# Redesigning a minibinder against 5-formyltetrahydrofolate cyclo-ligase

The target is 5-formyltetrahydrofolate cyclo-ligase from Sphingobacteriaceae: MKKQELRKLYLQKRLELPPEAYQQLNEKLLSQFRKLNLNHIKCIHFFLPMREKVEPDTWLMINWIKQNHPLIRLTYPKADFATNRMRHFLDDNALEIANNSFGIPEPVAGTEINPAEIDLLLVPLLAFDQLGYRVGYGKGFYDRFMSECKPGTLFTGLSFFDPVDAIDDINSFDIPLHQCITPKKTWAFTGNL

The starting design is a minibinder of 63 residues: SDEEIIKYVRKQYLKVGMLMDIYGMDLEDLLKQFKKKMTKEEFELLKYFLENIDWKEYLAKYG

Backbone model:
């Protein structure tokens, strides 16, 4: 299947999840996330969930990290419309979050960090394949962000669903994942390291 | 001028892409909001860009 078909299909599958199933899948995602080896991880990028799109509830993982690994730095994205780039802000005492003009919470004050400081990057997606390629919302801003990270940054997906066999229309600008966490297990794509 | 319209619509095109990719916003909802703040000519050009430009190639060159 091509990316556009997969976007429609997997967005619909996500939107059809009953509240109980959504809760159970997020608990299983957290359980799998807790099994990760975080020994060399000092900084994690988290996307913040868009609840209207039934995204993985990254707040569960964020709160677990704050409680169990308080020395790991957490970062969150902000769209910068003047430069057309993502900016990244630490979760520290200087962080202020407020709604933007579209009603979406984002960092409005805080300590900015460089993508090169990120050791583990949680990448938003709708679907992924057996080679570690993903279908996101399709505009390439996360692929550019991933290209700005240091060698060794671990690109990690979160998905409620198992991978598809292959995405048919991958191009040269698509950056594959190193792993993807699902309720069943963490899928590893060691050839992409 | 036509150049100013194209430049403005290009900025809105990139803004739509960021709102979708970074925040997960729905394209149909975004189009409703952008339609209200744009002229008919500007909005039709925005839709043309959304339908006809390869996002990843464009972002690599101009982002």
């Amino acid at each position: 299947m091509k990316k556009q078909e997969l976007r429609k299909l997997y967005l619909q599958k996500r939107l059809e999840l009953p509240p109980e199933a959504y809760q159970q899948l997020n608990e299983k995602l957290l359980s799998q996330f807790r099994k990760l080896n975080l020994n060399h991880i000092k900084c994690i990028h988290f996307f913040l969930p868009m609840r209207e799109k039934v995204e993985p509830d990254t707040w569960l993982m964020i709160n677990w990290i704050k409680q169990n690994h308080p020395l790991i730095r957490l970062t969150y994205p902000k769209a910068d419309f003047a430069t057309n780039r993502m900016r990244h802000f630490l979760d520290d005492n200087a962080l202020e979050i407020a709604n933007n003009s579209f009603g979406i919470p984002e960092p409005v004050a805080g300590t900015e960090i460089n993508p090169a400081e990120i050791d583990l990057l949680l990448v938003p997606l709708l679907a992924f394949d057996q080679l570690g390629y993903r279908v996101g919302y399709g505009k390439g801003f996360y692929d550019r962000f991933m290209s700005e990270c240091k060698p060794g940054t671990l690109f990690t997906g979160l998905s409620f669903f198992d991978p598809v066999d292959a995405i048919d229309d991958i191009n040269s600008f698509d950056i594959p994942l190193h792993q993807c966490i699902t309720p069943k297990k963490t899928w590893a794509f060691t050839g992409n390291l | 001028s036509d150049e100013e319209i194209i430049k403005y619509v290009r900025k809105q095109y990139l803004k739509v892409g960021m709102l979708m990719d970074i925040y997960g916003m729905d394209l149909e909802d975004l189009l409703k909001q952008f339609k209200k703040k744009m002229t008919k000519e500007e909005f039709e050009l925005l839709k043309y860009f959304l339908e006809n430009i390869d996002w990843k190639e464009y972002l690599a060159k101009y982002g």

The binder's first helix lies against a largely nonpolar surface that includes target A79, F81, M86, F102 and I104, and reaches the backbone of target G138 to F141. Its second helix also meets target F102, while its fourth runs past target K139, D143, R144, F173 and D174.

All structures and effects on binding described here are computed, not measured. Each variant is built from, and compared with, the best design so far, called the parent sequence. Substitutions are always in the binder.

1. W55H, in the fourth helix, is predicted to improve binding. The tryptophan rests against target K139, and histidine keeps that contact while adding a hydrogen bond to it. A smaller, more polar ring may be the better partner for this lysine. W55H joins the parent sequence.

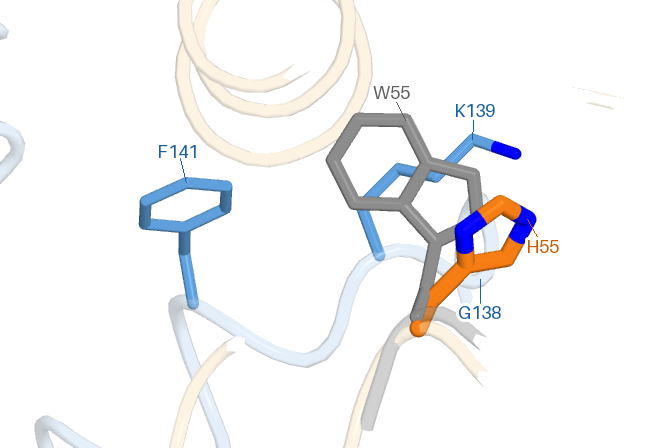
W55H beside target G138, K139 and F141, with the old side chain in gray, the new one in orange and target residues in blue. Here and below, any dashes link polar atoms that lie close in one sampled model; some don't hold up in repeat predictions, and the text doesn't count them.

2. Y13W in the first helix and Q33R in the second give a better predicted binder, and both are kept. Position 13 has no lasting target contact with either ring, and position 33 touches target F102 before and after. The differences lie elsewhere: binder D21 gains a hydrogen bond to the backbone of target Y142, binder I22 reaches target F141, and the backbone of binder G63 bonds to target R85. These gains may outweigh the loss of binder H55's hydrogen bond and of binder L59's contact with target R144, though neither substitution can be credited alone.

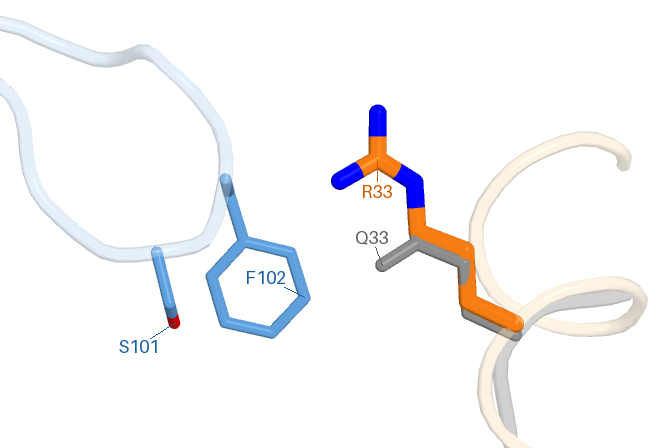
Q33R beside target S101 and F102.

3. K15P with Y23M, both in the first helix, is predicted to impair binding greatly, leaving no reliable placement on the target. In the parent sequence, K15 lies against target F81 and F102, while Y23 hydrogen-bonds to target E106 and the A79 backbone. Proline tends to break helices and methionine lacks tyrosine's hydroxyl, so either could be responsible.

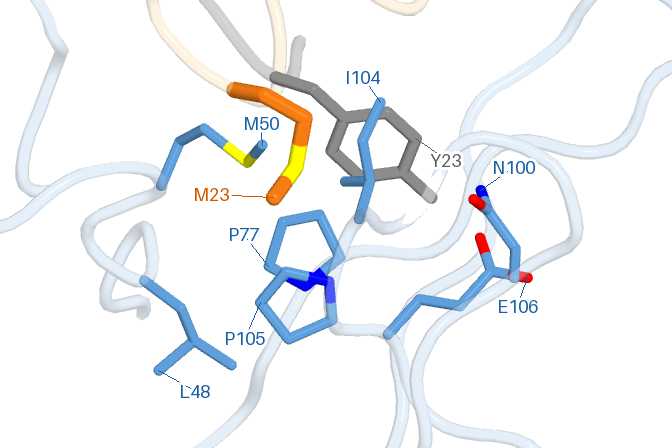
Y23M among target residues including P77, N100, I104 and E106.

4. S1M, M25Q, K47E and L59V together improve predicted binding, and all four enter the parent sequence. Positions 1, at the N-terminus, and 47, in the third helix, make no consistent target contact. In the loop after the first helix, Q25 keeps methionine's contact with target I104 but gives up M50 and F102. In the fourth helix, V59 stays on target F141 and trades G140 for R144. Binder K56 also picks up target G138, while binder Y23 stops packing against target E106. These exchanges offer no clear explanation for the gain.

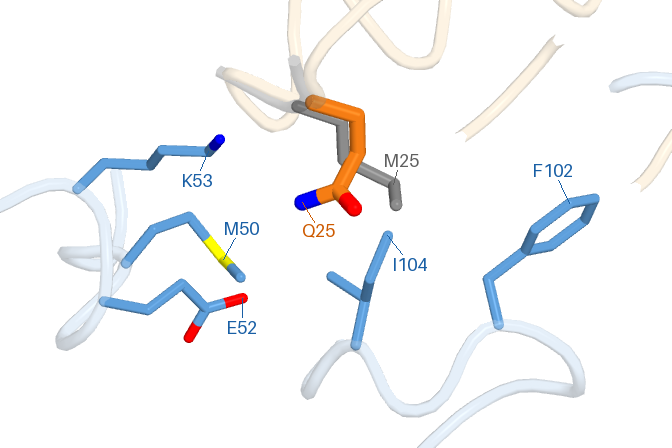
M25Q near target M50, K53, F102 and I104.

5. V59Q alone makes a far poorer predicted binder. Glutamine keeps valine's contact with target F141 and even adds hydrogen bonds to the backbone of K139 and G140, but it leaves R144, and binder K56 loses target G138. The new bonds may not repay the cost of taking an amide out of water, which suggests that this spot suits a nonpolar side chain. Valine stays.

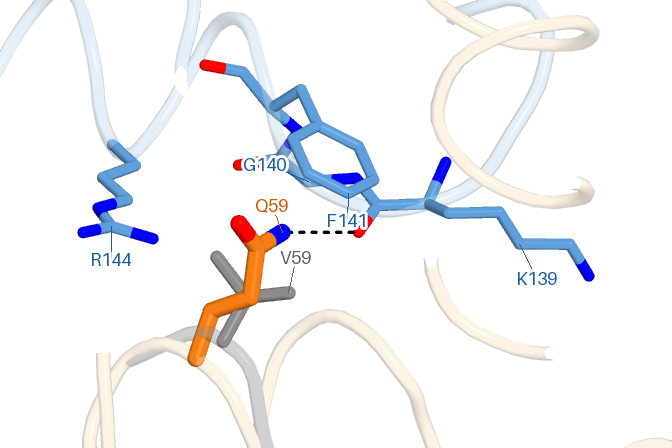
V59Q with target K139, G140, F141 and R144.

6. Pairing K15L with D21N in the first helix sharply impairs predicted binding, and no trustworthy complex emerges. Binder D21 normally hydrogen-bonds to the target backbone from G138 through Y142. A run of backbone NH groups is a classic home for a carboxylate, and neutral asparagine would probably fit it less well. Leucine may also disturb position 15's contacts with target F81 and F102.

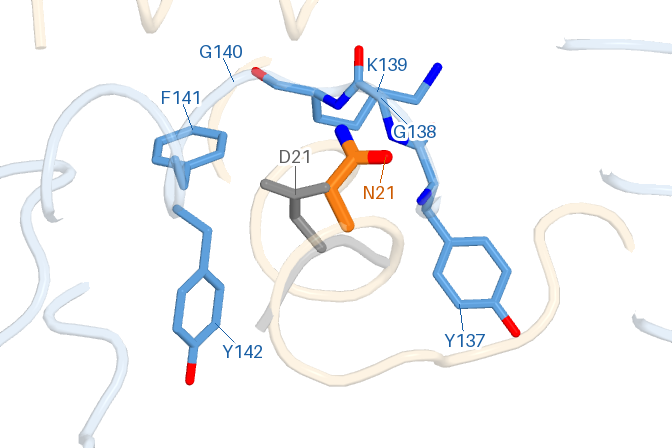
D21N, overlaid on the parent sequence's pose, beside target Y137 to Y142.

7. The variant with G17D, G24V, E57V and G63Y is a much poorer predicted binder, and its position on the target is uncertain. In the parent sequence, G17 grazes target K139 and F141, and E57 touches target F173. The loop glycines hydrogen-bond through their backbones, G24 to target Y137 and G63 to target R85 and R144. Adding side chains at the glycines may crowd these close approaches or strain the backbone.

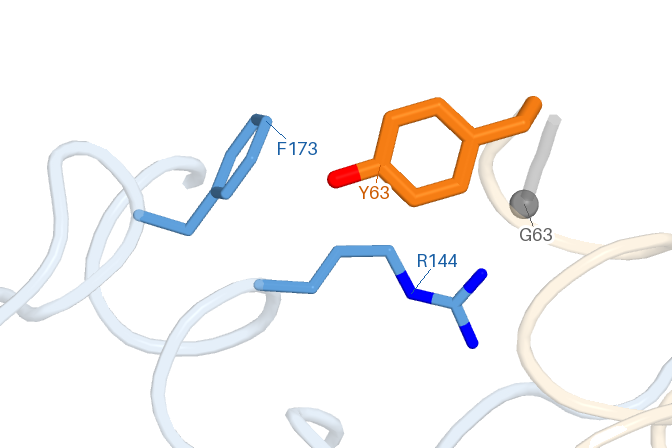
G63Y, overlaid on the parent sequence's pose, near target R144 and F173.

8. L19V, E57I, V59A and G63N are predicted to impair binding severely. With no dependable bound structure, only the old contacts offer clues. Shorter side chains could loosen position 19 from target F81 and F102, and position 59 from target F141 and R144. The other substitutions could upset the C-terminal contacts with target F173, R85 and R144.

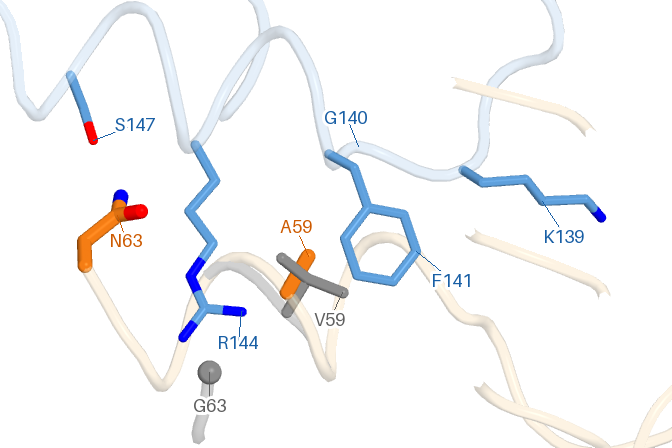
V59A and G63N near target G140, F141, R144 and S147.

9. Combining L14F, M20F, R33Y and K56R yields a far poorer predicted binder that cannot be placed with confidence. In the first helix, L14 had touched target N84, and M20 target Y137 and K139. Binder R33 had bonded to the backbone of target S101, and binder K56 had formed salt bridges with target D143 and D174. Rigid rings may not fit these spaces, and arginine keeps lysine's charge but changes its shape.

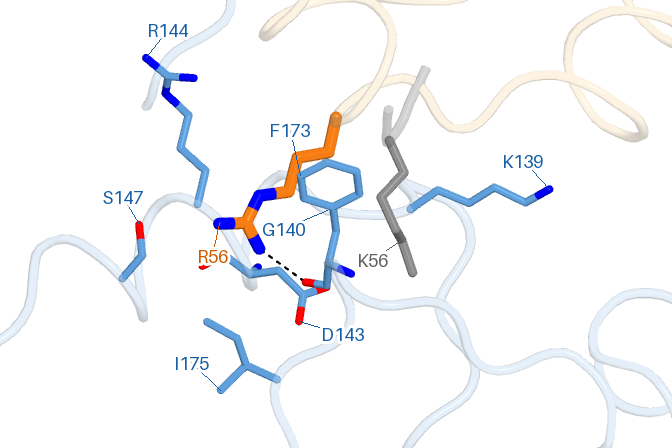
K56R among target residues including D143, R144 and F173.

10. With L19A, I22S, G24V and V59D, predicted binding falls steeply and the bound arrangement is unresolved. Binder L19 had covered target F81 and F102, I22 target A79, M86 and F141, and V59 target F141 and R144. Small or polar replacements probably strip away much of this nonpolar packing, while valine may strain the turn at position 24.

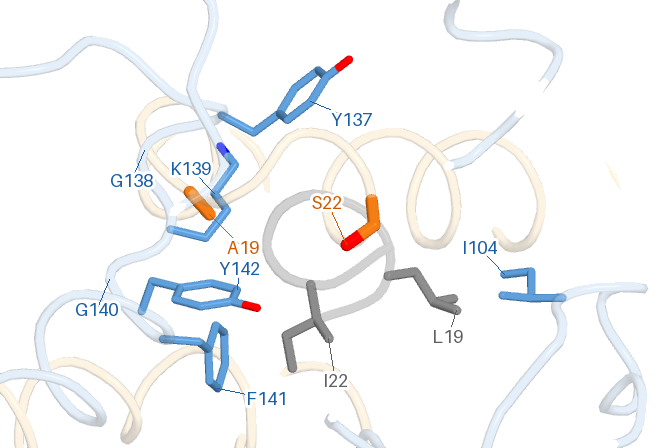
I22S and L19A, overlaid on the parent sequence's pose, with target I104 and Y137 to Y142.

11. I22L plus V59A is predicted to impair binding greatly. Leucine keeps isoleucine's contacts and adds target Y142, but binder D21 loses its bond to that residue's backbone. Alanine leaves target F141 and only brushes R144. Binder Y23 gains target F81 and N100, while binder K15 and M20 lose target F102 and Y137, respectively. A shifted first helix, a gap at position 59, or both could account for the drop.

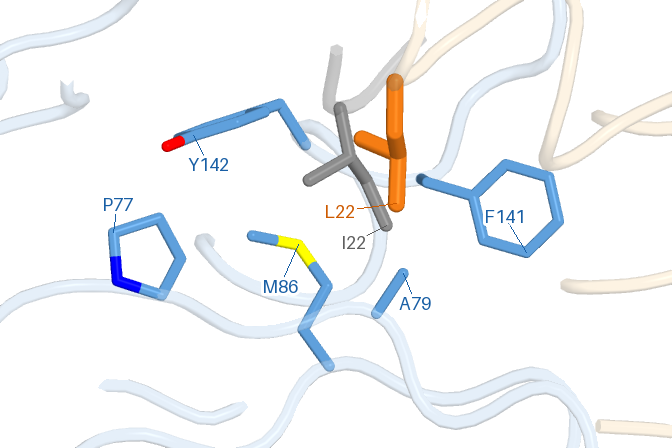
I22L with target P77, A79, M86, F141 and Y142.

12. I22M and G24Q make a poorer predicted binder. Methionine reaches target P77 and K78 but leaves F141. Glutamine touches target M50, K53, E55 and Y137, but glycine's backbone bond to Y137 disappears. Binder D21 again loses target Y142, and binder L30 loses target F102. The added contact apparently does not make up for the interactions it displaces.

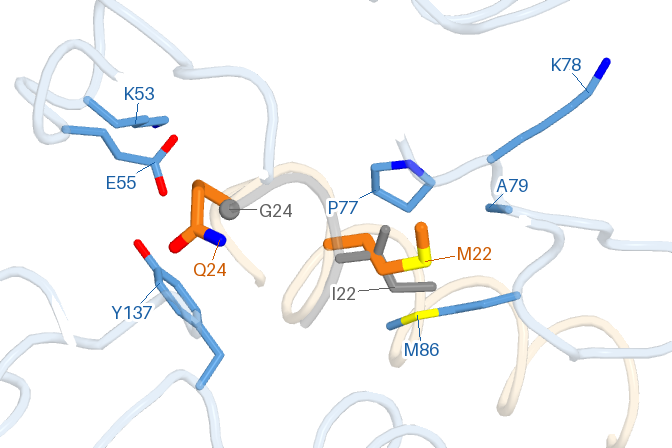
I22M and G24Q among target residues including K53, E55, P77, M86 and Y137.

13. K15R, G17S, L19F and I22L, all in the first helix, impair predicted binding by a wide margin. No reliable complex is available to show why. Positions 15 and 19 had faced target F81 and F102, and positions 17 and 22 had bordered target F141, so larger or differently branched side chains may keep the helix from seating.

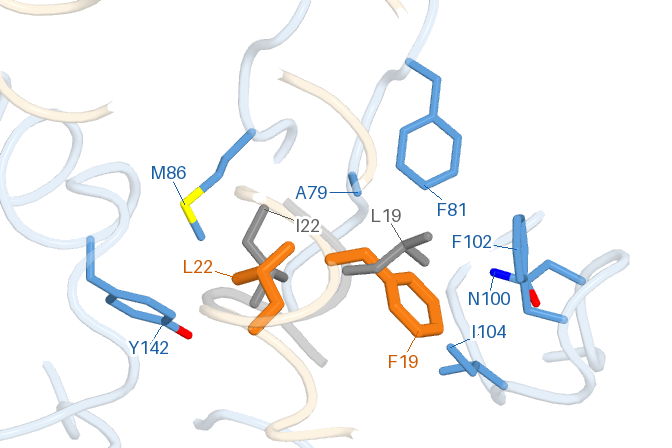
I22L and L19F, overlaid on the parent sequence's pose, near target F81, M86, F102 and Y142.

14. K11E in the first helix with L30V in the second is predicted to impair binding. Lysine's light contacts with target F81, A82 and N84 shrink to N84 alone. Valine falls short of target F102, which leucine had touched, and binder K15 loses that residue too. Thinner cover on F102 is a plausible cause, even though binder R33 gains a bond to its backbone and binder Y23 packs against target E106 again.

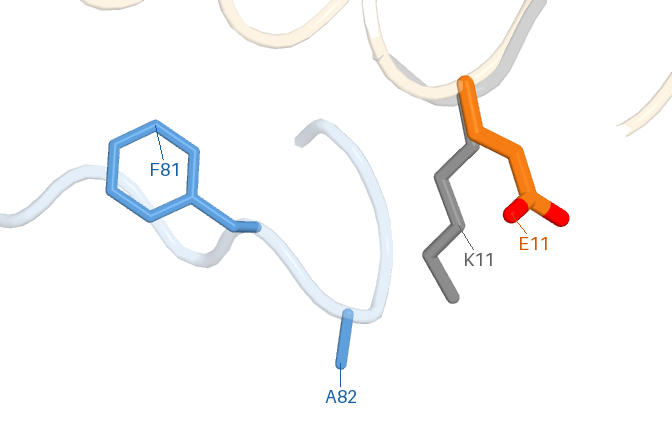
K11E beside target F81 and A82.

15. M18I, D21W, I22M and H55V produce a far poorer predicted binder with no well-defined placement. Binder M18 had spread across target A79, D80, F81, N84, R85 and F141, a reach that branched isoleucine may lack. Tryptophan is unlikely to reproduce binder D21's bonds to the target backbone. The changes at positions 22 and 55, facing target M86 and K139 respectively, may add to the damage.

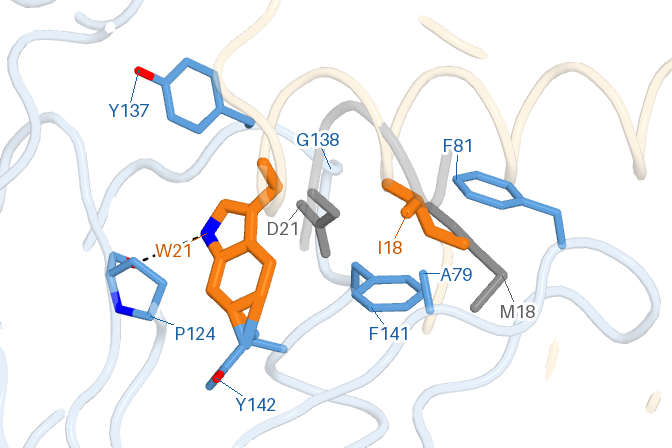
D21W and M18I among target residues including A79, F81, Y137, F141 and Y142.

The best design overall is variant 4, a far better predicted binder than the start, with a confidently modelled interface. It carries S1M, Y13W, M25Q, Q33R, K47E, W55H and L59V.

Its sequence is: MDEEIIKYVRKQWLKVGMLMDIYGQDLEDLLKRFKKKMTKEEFELLEYFLENIDHKEYVAKYG

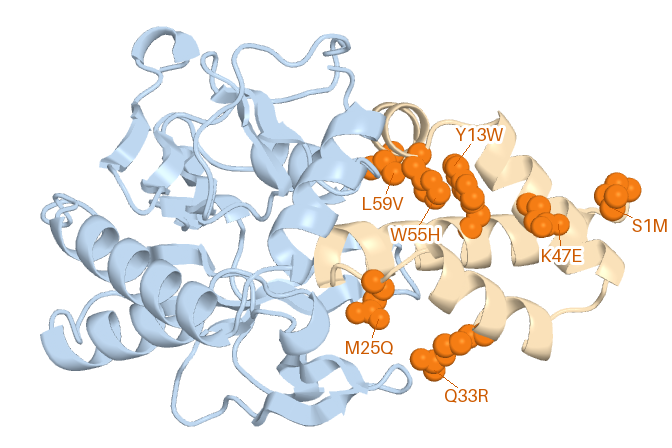
The final complex, with the target in pale blue, the binder in pale orange and side chains that differ from the start as orange spheres.

The predictions favor a binder whose first helix presents nonpolar M18, L19 and I22 to target A79, F81, M86, F102 and F141. Polar anchors accompany them: D21 on the target's G138 to Y142 backbone, Y23 on target A79 and E106, and G24 on target Y137. Binder K15, L30, R33 and F34 surround target F102. In the fourth helix, the favored residues are histidine at 55, lysine at 56 for target D143 and D174, and a medium-sized nonpolar side chain such as valine at 59.

The clearest thing to avoid is glutamine at 59. Replacing D21, I22 or the interface glycines, or resizing L19, also accompanies poorer predicted binding, although those substitutions appear only in combinations. Against this target, the predictions favor preserving close nonpolar packing and the existing backbone hydrogen bonds over adding contacts at their expense.